# A minibinder for the clostridial ATP synthase epsilon chain

The target is the ATP synthase epsilon chain from Clostridia.

Target sequence: MGKLFHLSVLTPEHEFYSGEVDMLDMSASDGRLCVLADHAPTVVGLTEGEMSFRDSRGVLRWAAASDGFMTVTQDETVVMLQSAEWPEDIDRVRAERSERAAREALLQQQDRQSYLMNQAMLLRAMTRLRVSQHHRVNQ

Starting binder sequence: MSSERELLERVMRFLERFSEEVREAKEHSRKREEELGEPPDEIRILDRIERISERAKERVRKLLEELE

Predicted complex (target, then binder):
């Protein structure tokens, strides 16, 4: 168990998580970012991806995180996301349909704005599918 | 090739959108409170989220200033 720091994960509609953790792993524009208690103060833009952290009991938690941003300070790390989902809350069938629809739209897309929109939808769907695999099942 | 300024400007636009969505959520929660006659803890949580978002906007603004 490493040194703990306070993590707050917020969406516009609610507080997704609040608690003490010893690590946070996020997707940033230049790759993966791991935050530990000694991380220097900073502001980071986040991209759609898997979020993970280990709570004070040593339990590793995963969530699908949208784009957003993160601030790291001496007292806490705050992650602000447009949306976040726990593995058990992800509708896997709907996520698969969204993935296929986005891939099909990208094959047909002719304008830049629609292309960027469909890329974002695809990335979100793939993230939700990957995170849903962390849902505990006896198989 | 993306400059640090471009990244911070994108973060600022996100924060502005985020803060607007929080304000909208607060208004919706206030209307439910008026209709039901009970104050929900939701408004207190959303106030905290809004304050954090506004502080983050201030930090990003200062970082943009440092890039000149």

Every structure and effect described here is a computed prediction, and none rests on binding measurements.

## The helical faces at binder positions 11 and 46

The first mutant carries p.Val11Ala in binder helix 1. The starting design has no reliable docked position, so Val11 has no contacts to assign. The mutation is predicted to improve binding greatly, and this mutant becomes the reference, the design on which new mutants are built and against which they are compared. Ala11 rests against target Phe69. Its small methyl group probably lets the helix approach the ring more closely than a branched valine does.

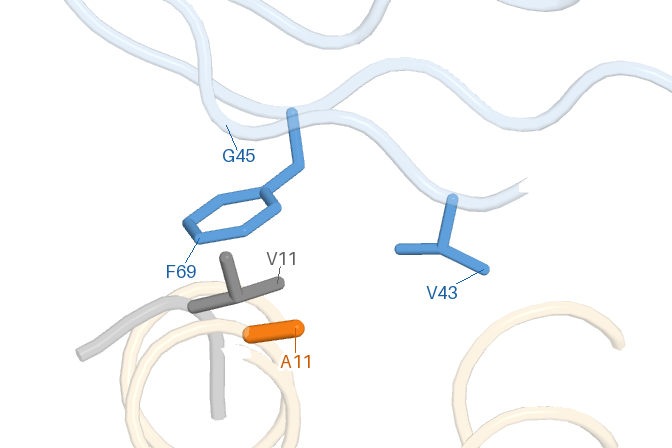
Binder p.Val11Ala near target Val43, Gly45 and Phe69, with the old side chain gray, the new one orange and target residues blue. Only one of the repeated predictions is pictured each time, with dashes for its possible hydrogen bonds; the text follows the consensus of the predictions, so the two can differ.

Next, p.Ala11Val comes with p.Leu46Lys in helix 2. In the reference, Ala11 touches target Phe69 and Leu46 touches target Glu13. Predicted binding is weaker. Lys46 keeps the Glu13 contact and hydrogen-bonds to its backbone. Val11 still meets Phe69, but binder Leu7 and Arg10 lose that ring, and binder Ile52 loses target Val78. This fits valine holding the helix away, although the lysine may contribute.

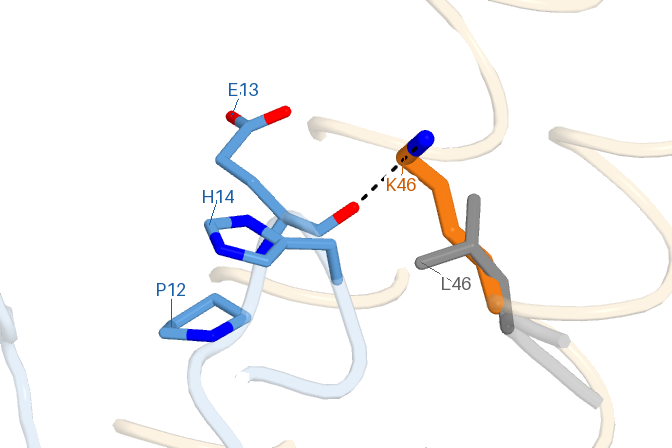
Binder p.Leu46Lys beside target Pro12, Glu13 and His14.

Another mutant combines p.Gly37Glu, at a loop position with no lasting target contact, and p.Leu46Arg, which replaces the leucine lying against target Glu13. It scores above the reference, and both mutations are kept. Neither new side chain holds a contact, while binder Ala56 gains one with target Thr71. The contacts do not readily explain the gain.

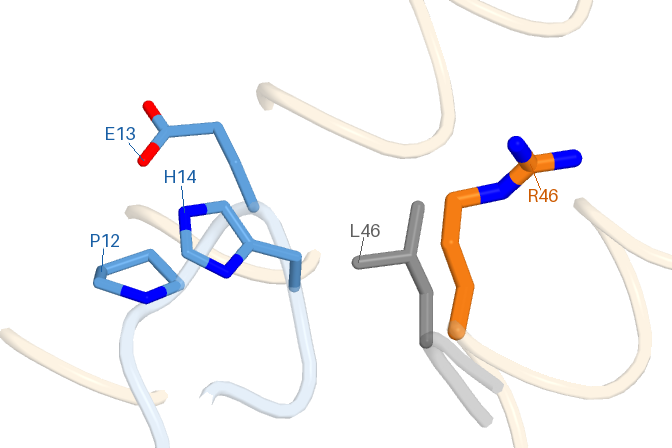
Binder p.Leu46Arg with target Pro12, Glu13 and His14.

## The sheet around target Leu10 and Met80

In helix 1, p.Leu8Phe and p.Phe18Trp enlarge two hydrophobic residues. Leu8 lies on target Val43, and Phe18 covers target Leu10, Thr11, Pro12 and Met80. The pair is computed to be strongly unfavorable. Trp18 keeps those partners and adds target Leu81, but Phe8 lets go of Val43, and binder Ala56 leaves target Thr71. Either larger ring could be disturbing the fit.

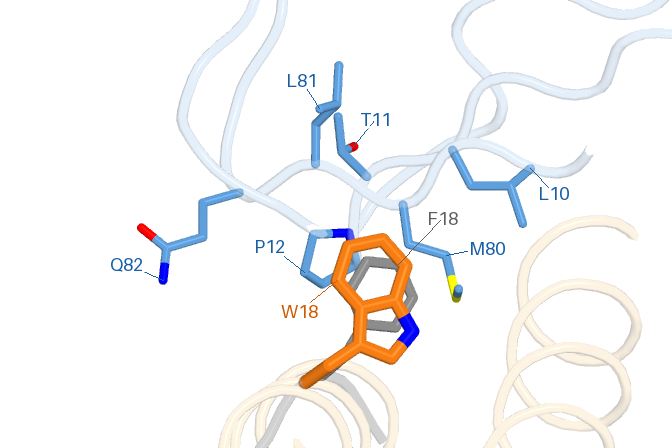
Binder p.Phe18Trp among target Leu10, Thr11, Pro12, Met80, Leu81 and Gln82.

The mutations p.Ala25Leu and p.Ile52Lys affect one helix each. Ala25 only grazes target Pro12 and Glu13, while Ile52 sits on target Leu10 and Val78. Together they are predicted to boost binding, and both enter the reference. Leu25 now lies firmly against Pro12 and Glu13. Lys52 keeps Leu10, hydrogen-bonds to target Ser8 and forms a salt bridge with target Glu76, which binder Arg55 gives up. The contact between binder Ala56 and target Thr71 also goes. Lysine plausibly suits this spot because its carbon chain covers a hydrophobic residue while its charged tip reaches polar ones, but the fuller packing of Leu25 may matter as much.

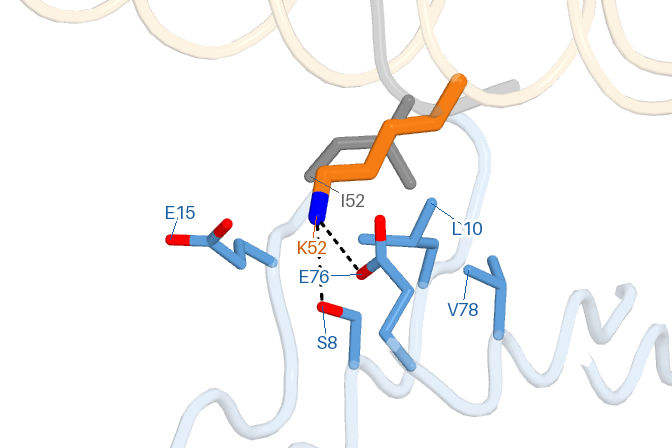
Binder p.Ile52Lys near target Ser8, Leu10, Glu15, Glu76 and Val78.

On its own, p.Ala56Leu enlarges a helix 2 residue that touches target Met80. The mutant scores below the reference. Leu56 reaches target Thr71 and Val78 as well as Met80, and binder Glu21 gains a hydrogen bond to target Gln82. These extra contacts bring no benefit, perhaps because a bulky side chain keeps the helix from sitting comfortably on the sheet.

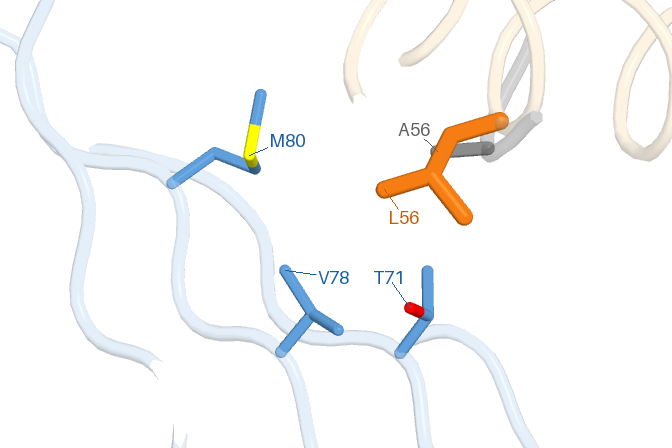
Binder p.Ala56Leu facing target Thr71, Val78 and Met80.

The same p.Ala56Leu is then paired with p.Leu15Ile, so that both changes fall on residues touching target Met80. Predicted binding is much weaker. Ile15 retains Met80, Leu56 again spreads over Thr71, Val78 and Met80, and binder Lys52 gains a salt bridge with target Glu15. The loss exceeds that of Leu56 alone, suggesting that the two new side chains fit poorly together around the methionine.

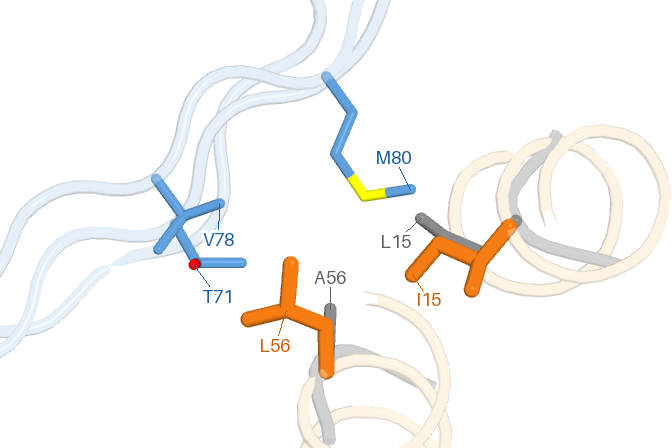
Binder p.Ala56Leu and p.Leu15Ile with target Thr71, Val78 and Met80.

## The far end of helix 1

The mutations p.Arg30Lys and p.Glu35Arg replace residues that have no persistent contact with the target. Predicted binding is essentially unchanged, and the reference stays. The new residues make no contact either, which probably explains why even a charge reversal is tolerated.

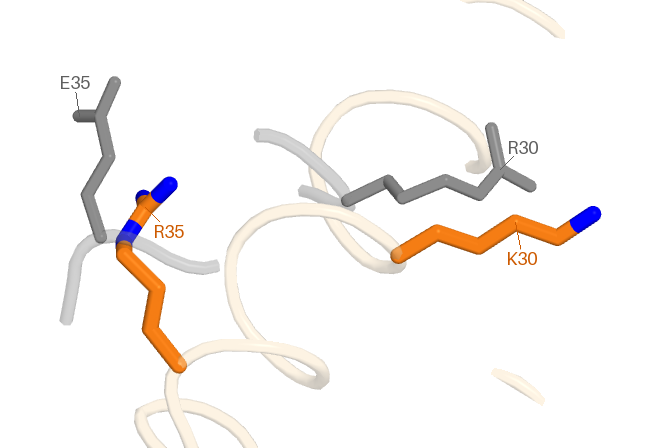
Binder p.Arg30Lys and p.Glu35Arg, with no target residue near enough to draw.

## The surface from target Val43 to Pro12

One mutant joins p.Leu8Val with p.Lys52Asn. Leu8 contacts target Val43, and Lys52 engages target Ser8, Leu10 and Glu76. The combination is predicted to impair binding severely. Val8 no longer holds Val43. Asn52 touches Leu10 and Val78 but lacks the hydrogen bond and salt bridge, although binder Arg55 regains Glu76. Both replacements are probably too short to do the work of the originals.

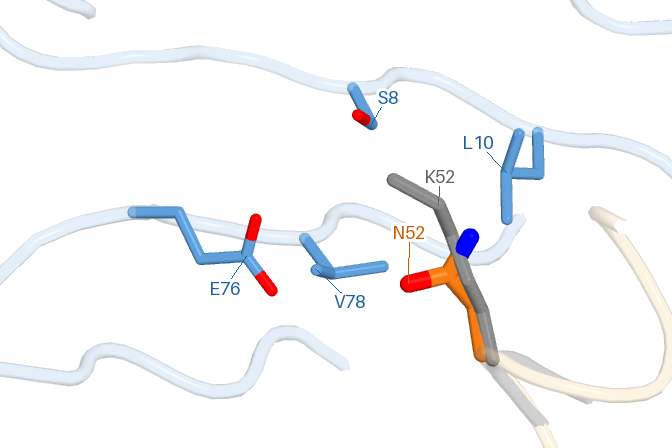
Binder p.Lys52Asn near target Ser8, Leu10, Glu76 and Val78.

With p.Leu8Met and p.Phe18Leu, the residues on target Val43 and on the Leu10, Thr11, Pro12 and Met80 patch change while staying hydrophobic. This mutant scores far below the reference. It has no dependable docked arrangement, so new contacts cannot be assigned. Hydrophobicity alone seems insufficient, and the shape of at least one original side chain appears to matter.

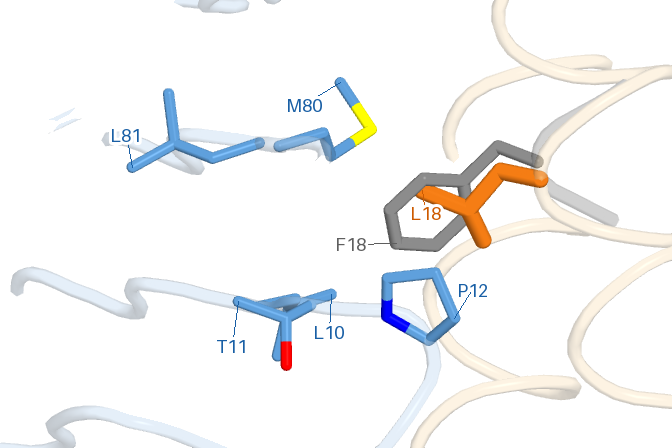
Binder p.Phe18Leu with target Leu10, Thr11, Pro12, Met80 and Leu81.

The pair p.Leu8Ala and p.Ala56Met shrinks the residue on target Val43 and lengthens one on target Met80. It is predicted to diminish binding sharply. Ala8 falls short of Val43. Met56 spans target Met70, Thr71, Val78 and Met80, and binder Ser53 also meets Met80. As with leucine, more bulk at position 56 adds contacts without a predicted gain, though the loss of Leu8 could account for much of the drop.

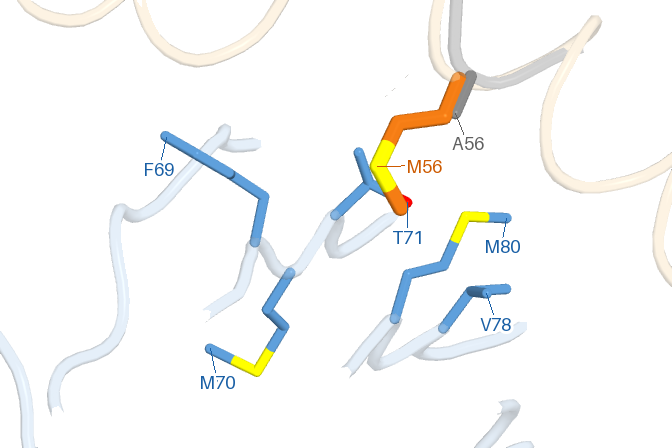
Binder p.Ala56Met against target Phe69, Met70, Thr71, Val78 and Met80.

Next come p.Leu15Val and p.Phe18Asn. Both original residues touch target Met80, and Phe18 also covers target Leu10, Thr11 and Pro12. The change is computed to be highly unfavorable, and the model finds no trustworthy placement for the binder. A shorter side chain at 15 and a small polar one at 18 would likely leave this hydrophobic patch poorly covered.

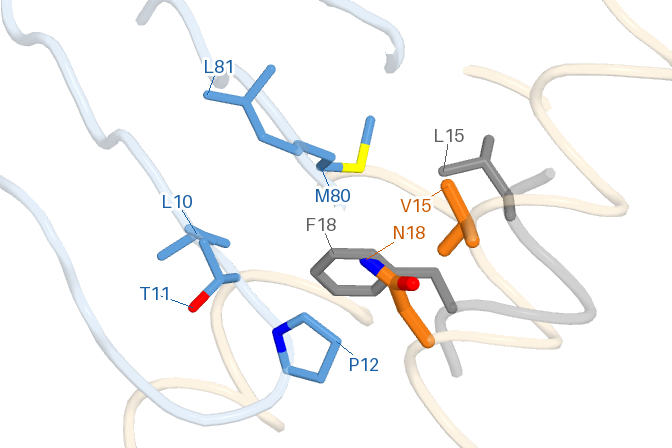
Binder p.Phe18Asn and p.Leu15Val near target Leu10, Thr11, Pro12, Met80 and Leu81.

## Target Met80, Glu15 and the binder loop

Here p.Leu15Ile, at a residue touching target Met80, is combined with p.Leu36Gly, at a loop residue with no steady target partner. Predicted binding is stronger, and both mutations carry forward. Ile15 stays on Met80, and Gly36 makes no contact. Binder Ile49 now meets target Glu15, while binder Lys52 lies against target Ser8 and moves its salt bridge from Glu76 to Glu15. A more flexible loop might let helix 2 settle differently, but neither mutation is tested alone. The effect of Ile15 seems to depend on its companions, given the earlier result with Leu56.

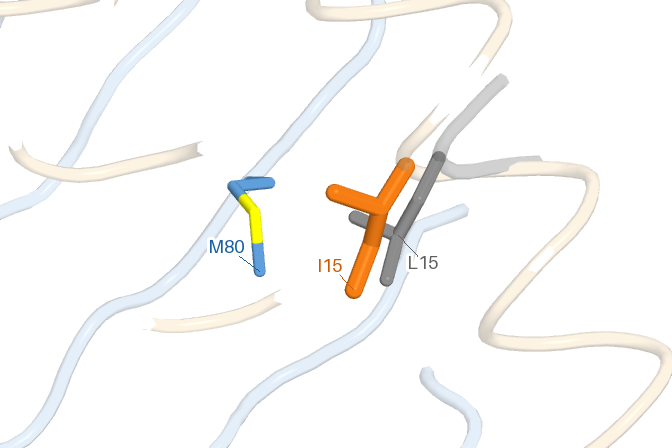
Binder p.Leu15Ile beside target Met80.

The following mutant carries p.Lys52Thr and p.Ala56Leu. In the current reference, Lys52 hydrogen-bonds to target Ser8 and Ser18, lies on Ser8 and Leu10, and pairs with Glu15. Ala56 touches target Thr71 and Met80. The mutations are predicted to impair binding. Thr52 keeps only Leu10, and Leu56 adds target Val78. Binder Ile49 loses target Glu15, and binder Val60 loses target Val43. The missing polar links and the bulk at 56 are both plausible causes.

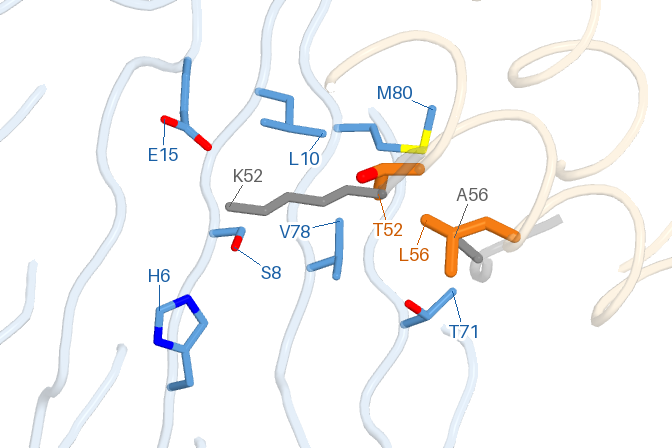
Binder p.Lys52Thr and p.Ala56Leu with target Ser8, Leu10, Glu15, Thr71, Val78 and Met80.

In another pairing, p.Ala56Leu replaces the alanine on target Thr71 and Met80, and p.Lys62Arg changes a residue without a stable contact. The result scores far below the reference. Arg62 stays clear of the target, while Leu56 contacts Thr71, Val78 and Met80. Binder Ile49 leaves target Glu15, and binder Lys52 loses its packing against target Ser8 and its hydrogen bond to Ser18. Leu56 is the likelier cause, perhaps by shifting helix 2.

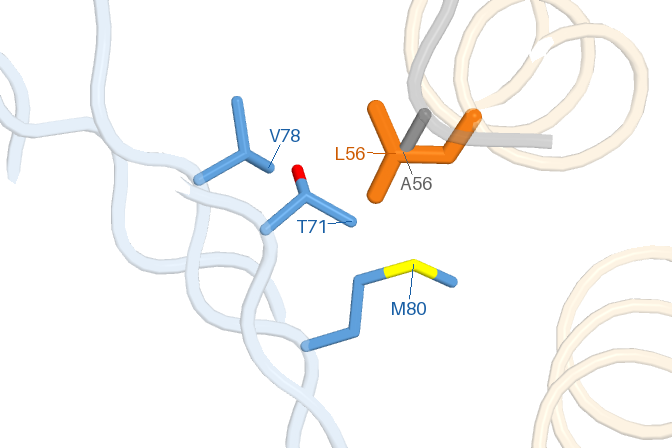
Binder p.Ala56Leu near target Thr71, Val78 and Met80.

## The helix ends

Near the end of helix 2, p.Leu63Tyr replaces a leucine that just brushes target Val43. The mutant scores about level with the reference and is not adopted. Tyr63 lies against target Thr42 and Val43, so this edge seems to have room for a ring without rewarding it.

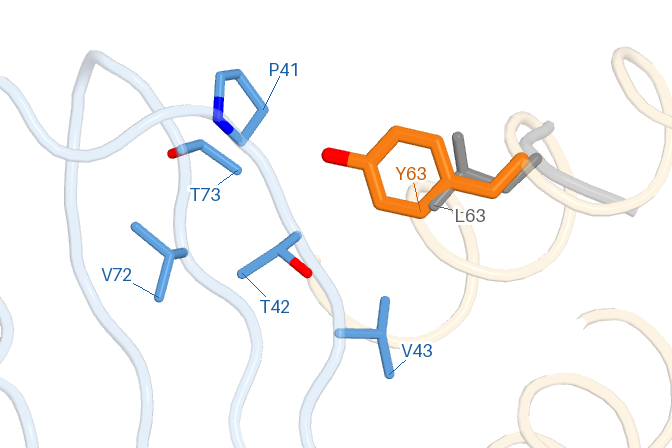
Binder p.Leu63Tyr near target Pro41, Thr42, Val43, Val72 and Thr73.

The mutations p.Arg5Glu and p.Arg30Lys alter helix 1 residues that hold no target contact. Their computed effect is neutral, and the reference stands. Glu5 and Lys30 also stay off the target, consistent with little sensitivity to these side chains.

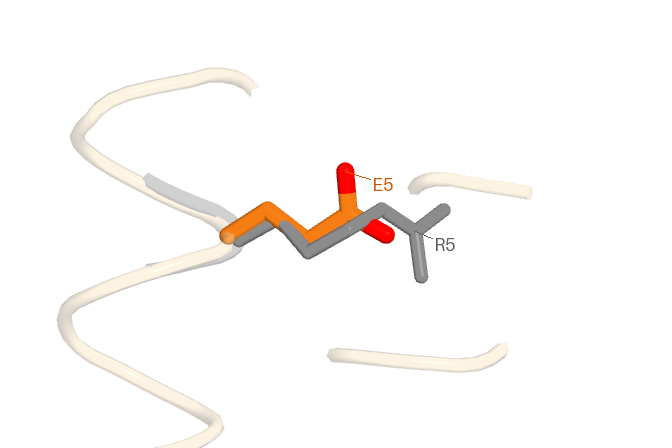
Binder p.Arg5Glu, with no target residue within drawing range.

## The whole interface

The best design carries p.Val11Ala, p.Leu15Ile, p.Ala25Leu, p.Leu36Gly, p.Gly37Glu, p.Leu46Arg and p.Ile52Lys. Its predicted binding is far stronger than that of the starting design, and its interface is modelled with confidence.

Its sequence: MSSERELLERAMRFIERFSEEVRELKEHSRKREEEGEEPPDEIRIRDRIERKSERAKERVRKLLEELE

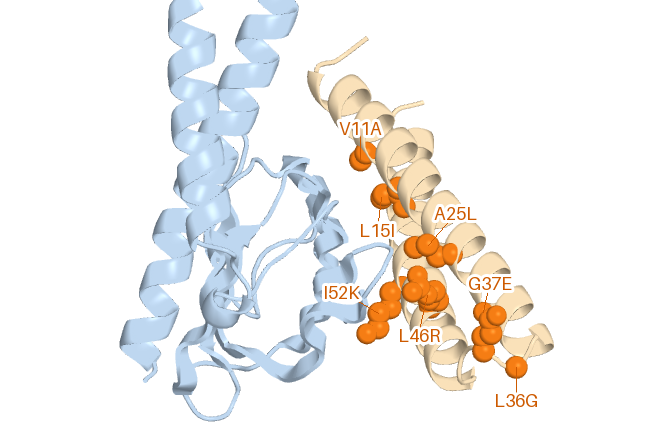
The whole complex, with the target pale blue, the binder pale orange and side chains that differ from the start as orange spheres.

The predictions favor a closely fitted hydrophobic face on binder helix 1. It has leucine at 8 on target Val43, alanine at 11 on Phe69, phenylalanine at 14 across Gly68, Phe69 and Met80, and isoleucine or leucine at 15 on Met80. Phenylalanine at 18 covers the target's Leu10 to Pro12 stretch and Met80, with binder Val22 and Leu25 continuing over Pro12.

On helix 2, they favor a small residue at 56 and long, positively charged side chains toward the target's acidic residues. Binder Lys52 links target Ser8, Ser18 and Glu15, while binder Arg48 pairs with Glu15 and binder Arg55 with Glu76. Binder Ile49 and Val60 add packing on target Leu10 and Val43, respectively.

The predictions argue against valine at binder position 11, bulk at 56, short side chains at 52 and replacement of Leu8 or Phe18, although the evidence for 8, 18 and 52 comes entirely from paired mutations. The changes tried at 5, 30, 35 and 63 make little predicted difference. For this target, the predictions favor side chains sized to fit over those that simply touch more of it.